A surface made of loops is awkward to grip. Its polar side chains and exposed backbone are content to pair with water, so a binder must offer well-placed hydrogen bonds in exchange and cover whatever nonpolar surface it can. That is the problem at this site on Tsx, a nucleoside-specific channel protein from Gammaproteobacteria.

Target sequence: MKKNALYLFLSTCLISTYSFAEESWLNWQSNSISALYGKGFEVEPDTHKTITFEHASSWKWGDLYLFVDTYWFDGEKTASQGHNAVYTEIAPRFSIGKLTNTNLSFGPVKDVLIATSFDLSIQDQPGYDDMWTYLVGPGFDLDIKGFDYFTLNFYYRIPDDGNTPSGQWQITPCWSYTVPFLKSSIIFDGYIDWVVNSKGNNSSDFHFNPQIKYDLSPHLGLSPKKLAAGIEYDYWKNKFLIEDTPYFKTNQNATSFIVKYTF

Starting design, an 86-residue minibinder: MKVVAFYGQIKSEDESNAVVDQGDKYSLITFTDQLTKVEEISKEEAEELIKKYNAKELEREPMDDMYGIVMQARKLNRKFKKRLNQ

In silico complex, binder last:
């Protein structure tokens, strides 16, 4: 029941975003599926097999980013829990510049937005609660020379478990940078989620998640950036807001192989 | 193997604790206003903390890994502290 309802919900979300892409309010969209295999994960089992769906779009009101990670866990730590998990973020941003028809650019800032995110974690194990976190705060689009894009969001975190206090702030830059290489290109993209302060039994944490991918598309007769393969590095300090100790490690250095296809 | 969690409702200085019996070893979960951390402790230390603070076994969902126990203990600790401040 729970697993089937989750699949139906995720499918409905994906279908809905595609349907919205055909509206006259849409400027641009991109959808992709990635397959990953990685090791070195902490807290969770050591080995992750992951399928990721990503959606990014630009609208007359702002932009939308969402992704769904589906995990299959293996390896050390504990295999009795966390065989499968789903993690999703749904992050609409509302452009103050577009909505007010005002040029808000200054220095490197191209636009000022209200950034929001809804982060949902679902474990397919008895006794685990679904966790939902609301994030809201100022966002910025930055014009940084050479970058395909660079965004910077400052989120106030509002956990929805009834007992976790609000009061933590997260700084989230996202980037993409593409350089020519071997008759194609290398793509450096990724994000940081830095929870800068502690509150109510939650430590700060730092999540650095860059990728380095080679664009295979030109070698296969495809449009640029259709098929890429490479490495994802998944670095954490105090993963899941838990302080690292020698006995319970939460500082993570994980590496995954990734293949990404963009429709 | 059986994992048993005990929650010590300790209002000392700036800490609250939970003690976890993992069968072959014991863990101490420490909660402050700023963090959650997990450390190994001896059986003797665990028994002393349980007795000193009159700790009671957690009413919790079945879990057999430390992450799930830590998250549930964190949730219960926040409920406890919320009641103390009411």
């Amino acid at each position: 029941m729970k697993k089937n309802a989750l699949y139906l919900f995720l499918s409905t979300c994906l279908i809905s975003t595609y349907s919205f892409a055909e509206e006259s309010w849409l400027n641009w969209q991109s959808n992709s599926i990635s397959a990953l295999y990685g090791k070195g994960f902490e807290v969770e089992p050591d080995t992750h097999k992951t399928i990721t769906f990503e959606h990014a779009s630009s609208w007359k009101w702002g932009d939308l980013y969402l992704f769904v990670d589906t995990y299959w866990f293996d390896g050390e730590k504990t295999a009795s829990q966390g065989h499968n998990a789903v993690y999703t973020e749904i992050a609409p941003r509302f452009s103050i510049g577009k909505l007010t028809n005002t040029n808000l650019s200054f220095g490197p800032v191209k636009d000022v937005l209200i950034a929001t995110s809804f982060d949902l974690s679902i474990q397919d194990q008895p006794g685990y609660d679904d966790m939902w976190t609301y994030l809201v705060g100022p966002g910025f689009d930055l014009d940084i020379k050479g970058f395909d894009y660079f965004t910077l969001n400052f989120y106030y975190r509002i956990p929805d478990d009834g007992n976790t206090p609000s009061g933590q702030w997260q700084i989230t830059p996202c980037w993409s940078y593409t350089v020519p290489f071997l008759k194609s290109s290398i793509i450096f993209d990724g994000y940081i989620d830095w929870v800068v302060n502690s509150k109510g039994n939650n430590s700060s944490d730092f999540h650095f998640n860059p990728q380095i991918k080679y664009d295979l598309s030109p070698h296969l007769g495809l449009s640029p950036k259709k098929l890429a393969a490479g490495i994802e590095y998944d670095y954490w300090k105090n993963k899941f807001l838990i302080e690292d100790t020698p006995y319970f490690k939460t500082n993570q250095n994980a590496t995954s192989f990734i293949v990404k296809y963009t429709f | 193997m059986k994992v048993v969690a005990f929650y010590g409702q300790i209002k000392s200085e700036d800490e609250s604790n939970a003690v976890v019996d993992q069968g072959d070893k014991y863990s101490l979960i420490t909660f402050t206003d700023q963090l959650t951390k997990v450390e190994e402790i001896s059986k003797e230390e665990a028994e002393e903390l349980i007795k000193k603070y009159n700790a009671k076994e957690l009413e919790r969902e079945p879990m057999d890994d430390m992450y799930g126990i830590v998250m549930q203990a964190r949730k219960l600790n926040r409920k406890f502290k919320k009641r103390l401040n009411q």

Nothing here has been tested at the bench: all structures and binding outcomes are computed. Each trial mutates the best design so far and is compared with it. Mutated residues are always the binder's, and their contact partners are the target's.

## Trial 1: Y67L, L76Y, R78K

All three sit in the binder's second helix. Y67 rests against target V43, Y128, F240 and I242, L76 has no lasting contact, and R78 lies along N163 and T164, hydrogen bonding to T164 and the G200 backbone.

With these mutations, the predicted complex seems much more loosely bound. No reliable pose emerges. Leucine may fill the tyrosine's nonpolar niche poorly, though the three effects cannot be separated.

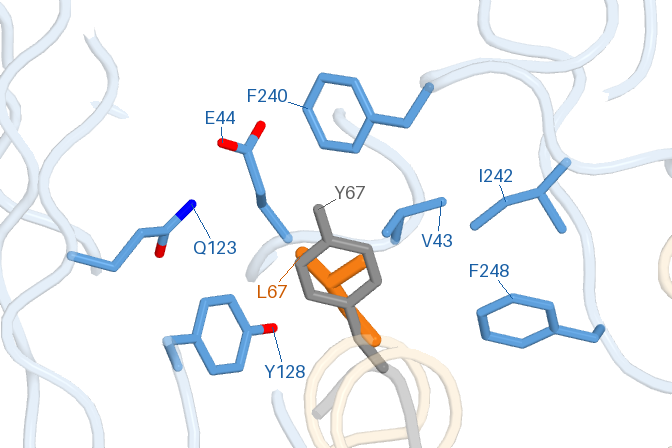
Y67L near target V43, Y128, F240 and I242, with the old side chain gray, the new one orange and target residues blue. Here and below, any dashes link polar atoms that lie close in one sampled model; the text follows the consensus of the predictions, so the two can differ.

## Trial 2: F31Y, D65P, R78M

F31, in the third strand, leans on target N201. Loop residue D65 hydrogen bonds to Y128, and R78 to T164 and G200.

The set is predicted to destabilize the complex severely, leaving the binder's placement uncertain. Neither proline nor methionine can reproduce the old side-chain hydrogen bonds, which may contribute.

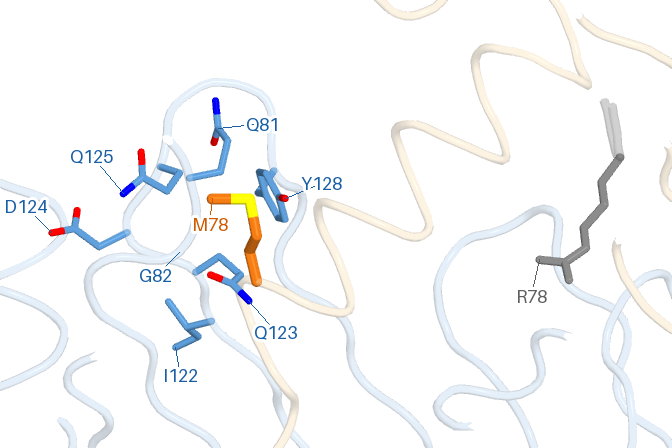
R78M, overlaid on the earlier pose, with target Q123, D124, Q125 and Y128.

## Trial 3: S27I, V38L, D65E, R74S

Strand residue S27 hydrogen bonds to target Y247. V38, in the fourth strand, touches Y247 and F248 and bonds to T245 through its backbone. D65 bonds to Y128, and helix residue R74 to N202 and the L241 backbone.

What these mutations do to modelled binding is weaken it sharply. There is no trustworthy pose to inspect, but isoleucine lacks serine's hydroxyl, and serine probably cannot reach arginine's partners.

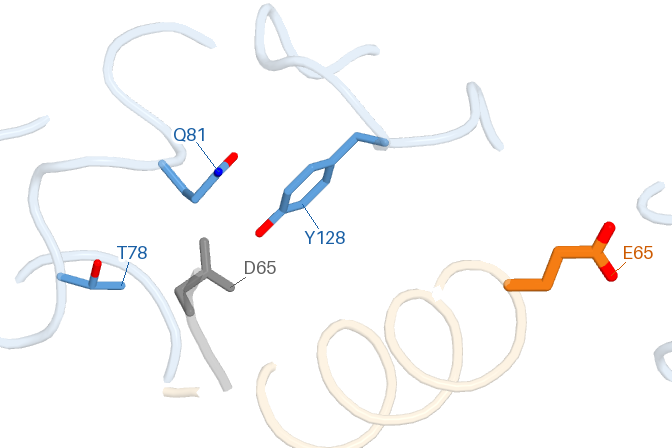
D65E, overlaid on the earlier pose, with target T78, Q81 and Y128.

## Trial 4: T32Y, T36N, G68L, R78W

T32 and T36 make backbone hydrogen bonds with target N201, and T36 also with E243. G68 grazes Y128, while R78 sits against N163 and T164.

Swapping these in is expected to leave a far weaker binder, and no dependable pose is found. Three positions gain considerable bulk, so crowding is one possible cause.

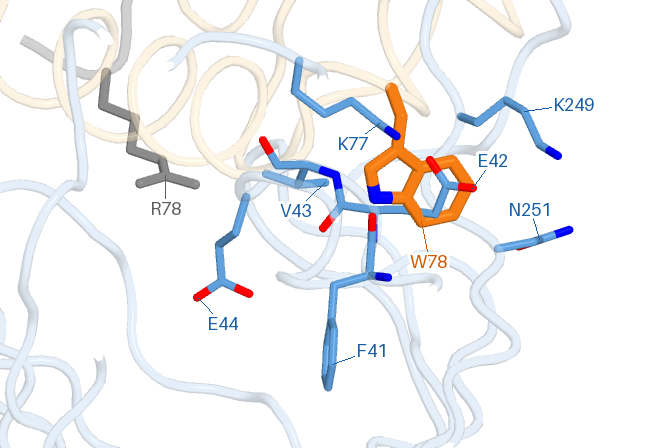
R78W, overlaid on the earlier pose, with target F41, E42, V43 and E44.

## Trial 5: Q9S, E61P, R78K, R83K

Q9 and R83 make no steady contact. Loop residue E61 touches target G127, and R78 bonds to T164 and G200.

Judged against the best design so far, the set confers greatly diminished predicted binding. The binder finds no convincing position, and the old contacts do not reveal why.

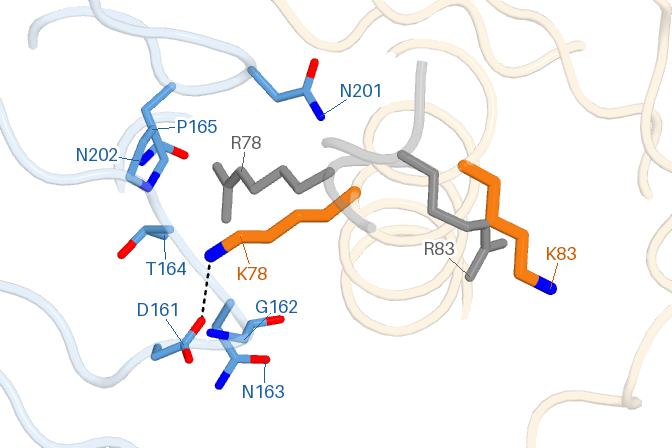
R78K and R83K with target G162, N163, T164 and N202.

## Trial 6: Y26I, L35D, R74K

Y26 only brushes target Y247, and L35 skims N201, N202, S203 and E243. R74 bonds to N202 and the L241 backbone.

With these changes, the modelled complex seems far looser, with no reliable pose. An aspartate near target E243 could be repelled, and lysine may not bridge arginine's partners.

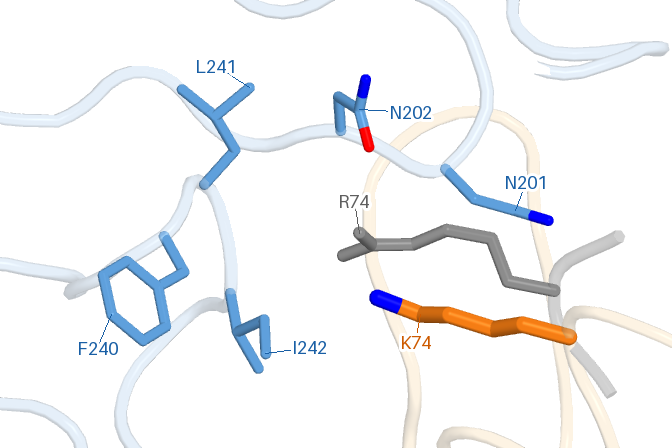
R74K with target N201, N202 and L241.

## Trial 7: K25E, K56E, R83K

Loop residue K25 rests on target Y247. K56 and R83 have no persistent partners.

This combination is predicted to stabilize the complex, and it becomes the best design so far. E25 now hydrogen bonds to Y247, while E56 and K83 still lack steady contacts. Binder Q34 gains a backbone bond to target G200, but bonds from S27 to Y247, T32 to N201 (backbone to backbone) and R78 to G200 disappear. A carboxylate suits a tyrosine hydroxyl, making E25 a plausible, though not isolated, contributor.

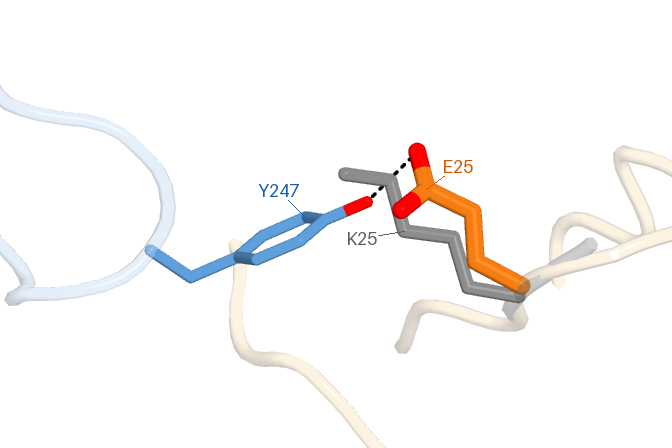
K25E beside target Y247.

## Trial 8: E39D, E40L, Y67L, M71Q

In the current design, strand residues E39 and E40 lie against target T245 and Y247, respectively. Y67 occupies its nonpolar niche, and M71 touches Y128.

The predicted effect on binding is to weaken it. L40 and Q71 keep their partners, but D39 only grazes T245 and Y247. L67 still meets V43, Y128 and F240 but loses I242. Shorter side chains probably leave the fit less complete.

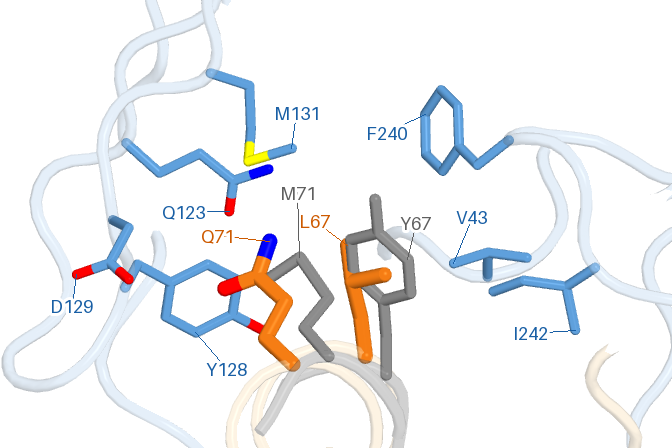
Y67L and M71Q with target V43, Y128, F240 and I242.

## Trial 9: K37E, P62K, M66I, R78K

K37 lies against target E243 and T245, P62 brushes P126, and M66 touches F248. R78 rests on N163 and T164, now bonding to T164 and N202.

Swapping these in leaves a much weaker binder in the model, and the pose shifts. E37 and K62 have no steady contacts, I66 retains F248, and K78 keeps only N163. Putting a negative charge beside target E243 may be part of the cost.

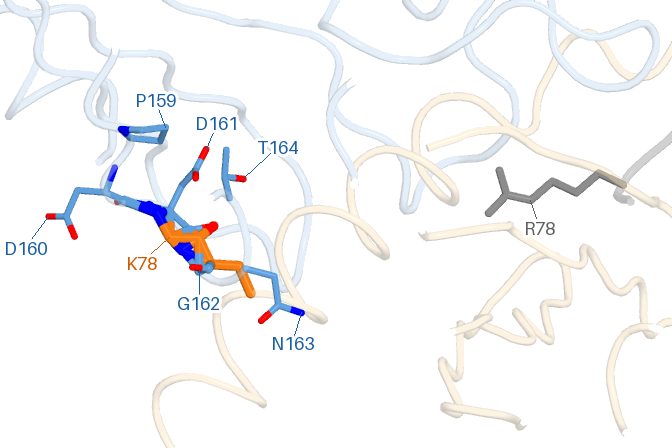
R78K with target G162, N163 and T164, the old binder overlaid on the new pose.

## Trial 10: Q9R, E25K, E56K, L76G

E25 hydrogen bonds to target Y247. Q9, E56 and L76 make no lasting contact.

Against the best design so far, these mutations confer diminished computed binding. The pose changes: K25 loses Y247, R9 and K56 find no partner, and G76 grazes N163. This fits a useful role for E25, although glycine could also loosen the helix.

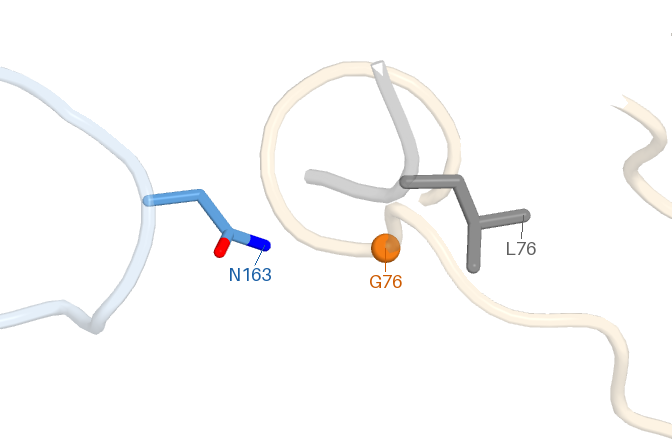
L76G beside target N163.

## Trial 11: F31N, E40W, M66G, K75S

F31 touches target N201, E40 touches Y247, and M66 touches F248. Helix residue K75 forms a salt bridge with D129.

With this set, the predicted complex seems much less tightly bound, and its arrangement is uncertain. Serine cannot form the salt bridge and glycine has no side chain to cover F248, so either could matter.

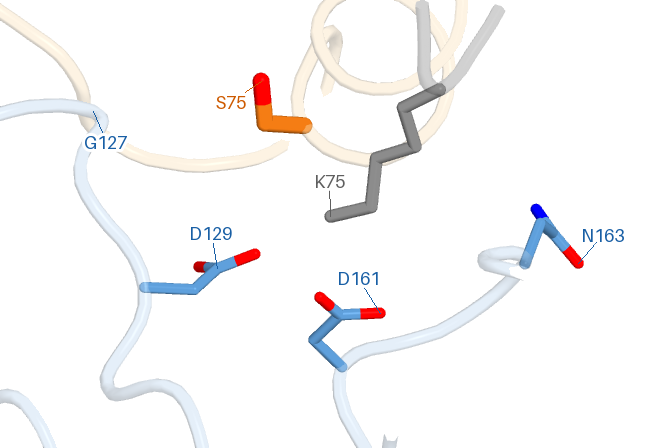
K75S, overlaid on the earlier pose, with target D129 and N163.

## Trial 12: M66D, N77L, K79S

Along the second helix, M66 meets target F248, N77 hydrogen bonds to N201, and K79 rests on N163.

The trio is predicted to destabilize the complex greatly, and no credible pose results. Aspartate is probably a poor neighbor for a phenyl ring, and leucine gives up asparagine's hydrogen bonding.

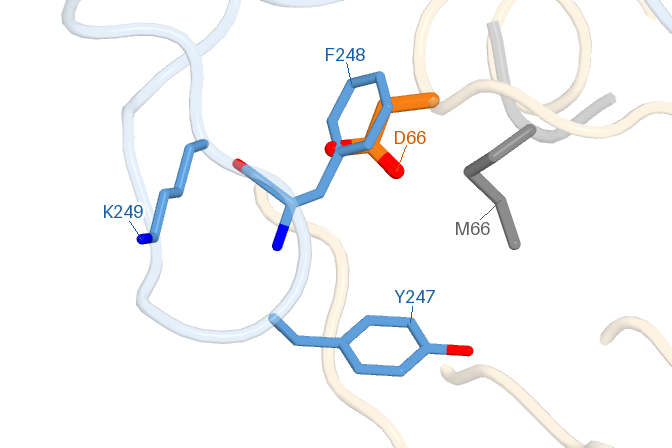
M66D, overlaid on the earlier pose, with target Y247, F248 and K249.

## Trial 13: T36K, E39Y, R74L, K79Y

T36 bonds to the backbone of target N201 and E243. E39 touches T245 and K79 touches N163. In this design, R74 only skims N201, N202 and F240 through I242.

What these changes do to expected binding is weaken it drastically. Without a settled pose the cause is unclear, though lysine cannot copy threonine's short-range hydroxyl bonding.

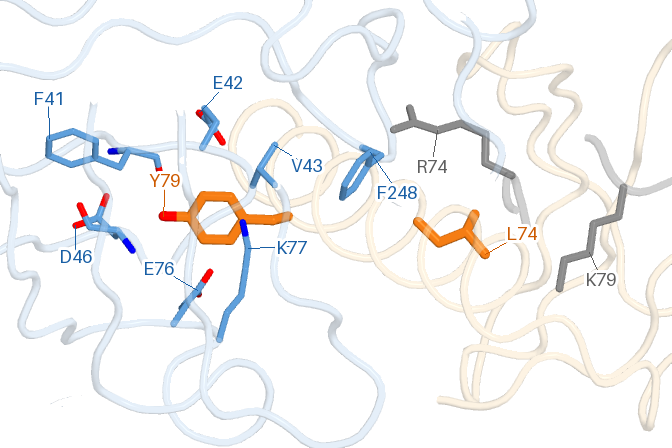
R74L and K79Y, overlaid on the earlier pose, with target F41, V43 and F248.

## Trial 14: V3A, Q22M, E61P, R78K

V3 has no steady partner, Q22 brushes target Y247, and E61 touches G127. R78 lies on N163 and T164, bonding to T164 and N202.

Swapping these in gives a stronger predicted binder, the new best design so far. K78 keeps N163 and bonds to the G162 backbone. A3 and P61 have no steady contacts, and M22 still only brushes Y247. Binder P62 now meets G127, M66 reaches Y247 and S27 regains its bond to Y247, while M71 leaves Y128.

Proline may help by shaping its loop. But E61P and R78K both appeared in trial 5, and R78K in trials 1 and 9, so any benefit seems to depend on the surrounding sequence.

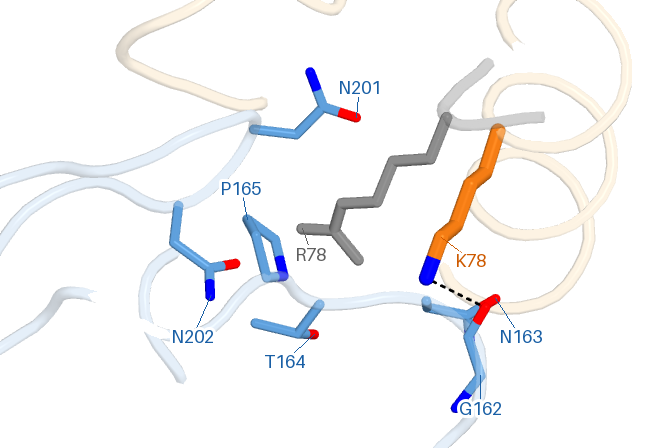
R78K with target G162, N163, T164 and N202.

## Trial 15: M63Q, Y67N, K78T, K81Y

M63 covers target G127 and Y128, and Y67 contacts V43, Y128, F240 and I242. K78 bonds to G162 and touches N163, while K81 has no steady partner.

Judged against the best design so far, the set confers far poorer predicted binding, with no reliable pose. Polar amides probably cover the nonpolar patch badly, and threonine may not reach G162.

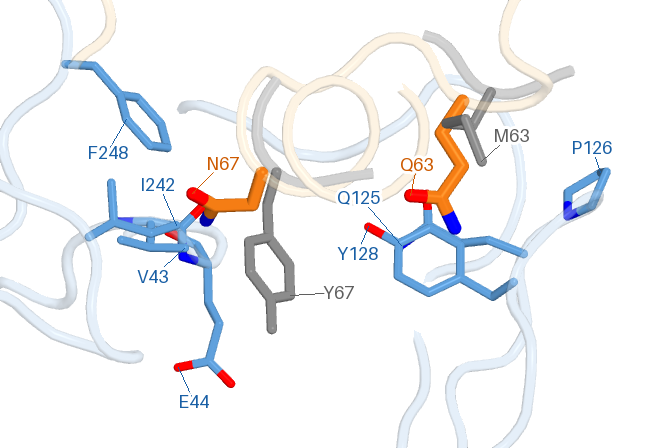
Y67N and M63Q, overlaid on the earlier pose, with target V43, Y128 and I242.

## What this target wants

The best design overall comes from trial 14 and carries V3A, Q22M, K25E, K56E, E61P, R78K and R83K. Its interface is confidently modelled, and its predicted binding is far better than the starting design's.

Final sequence: MKAVAFYGQIKSEDESNAVVDMGDEYSLITFTDQLTKVEEISKEEAEELIKKYNAEELERPPMDDMYGIVMQARKLNKKFKKKLNQ

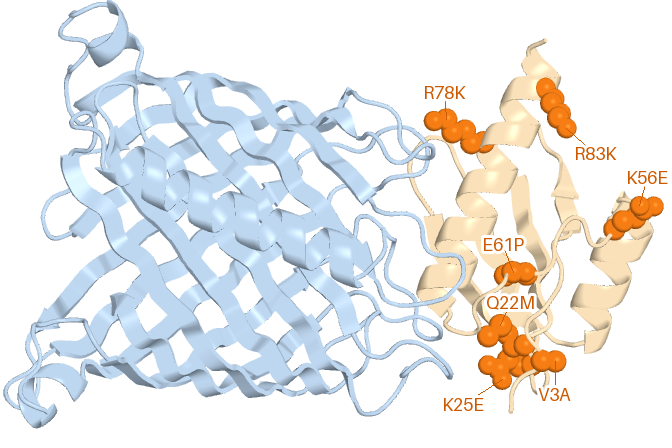
The final complex, with the target pale blue, the binder pale orange and side chains that differ from the start as orange spheres.

No mutation was tried alone, so these preferences are inferences. The predictions favor a large aromatic at binder position 67, facing target V43, Y128, F240 and I242, with nonpolar M63 on Y128 and with V38 and M66 on Y247 and F248. They favor hydrogen bonding partners for the target's tyrosines: E25 and S27 for Y247, and D65 for Y128.

Binder residues 32 to 38 supply backbone bonds to target G200, N201, S203, E243 and T245, with threonine suiting position 36. On the helix, the predictions favor long, positive side chains: R74 for N201 and N202, K75 for D129, and arginine or lysine at 78, depending on context, for the loop around N163.

They argue against shrinking Y67, making positions 63 or 66 polar, placing acids near target E243, or stripping the helix of those positive charges.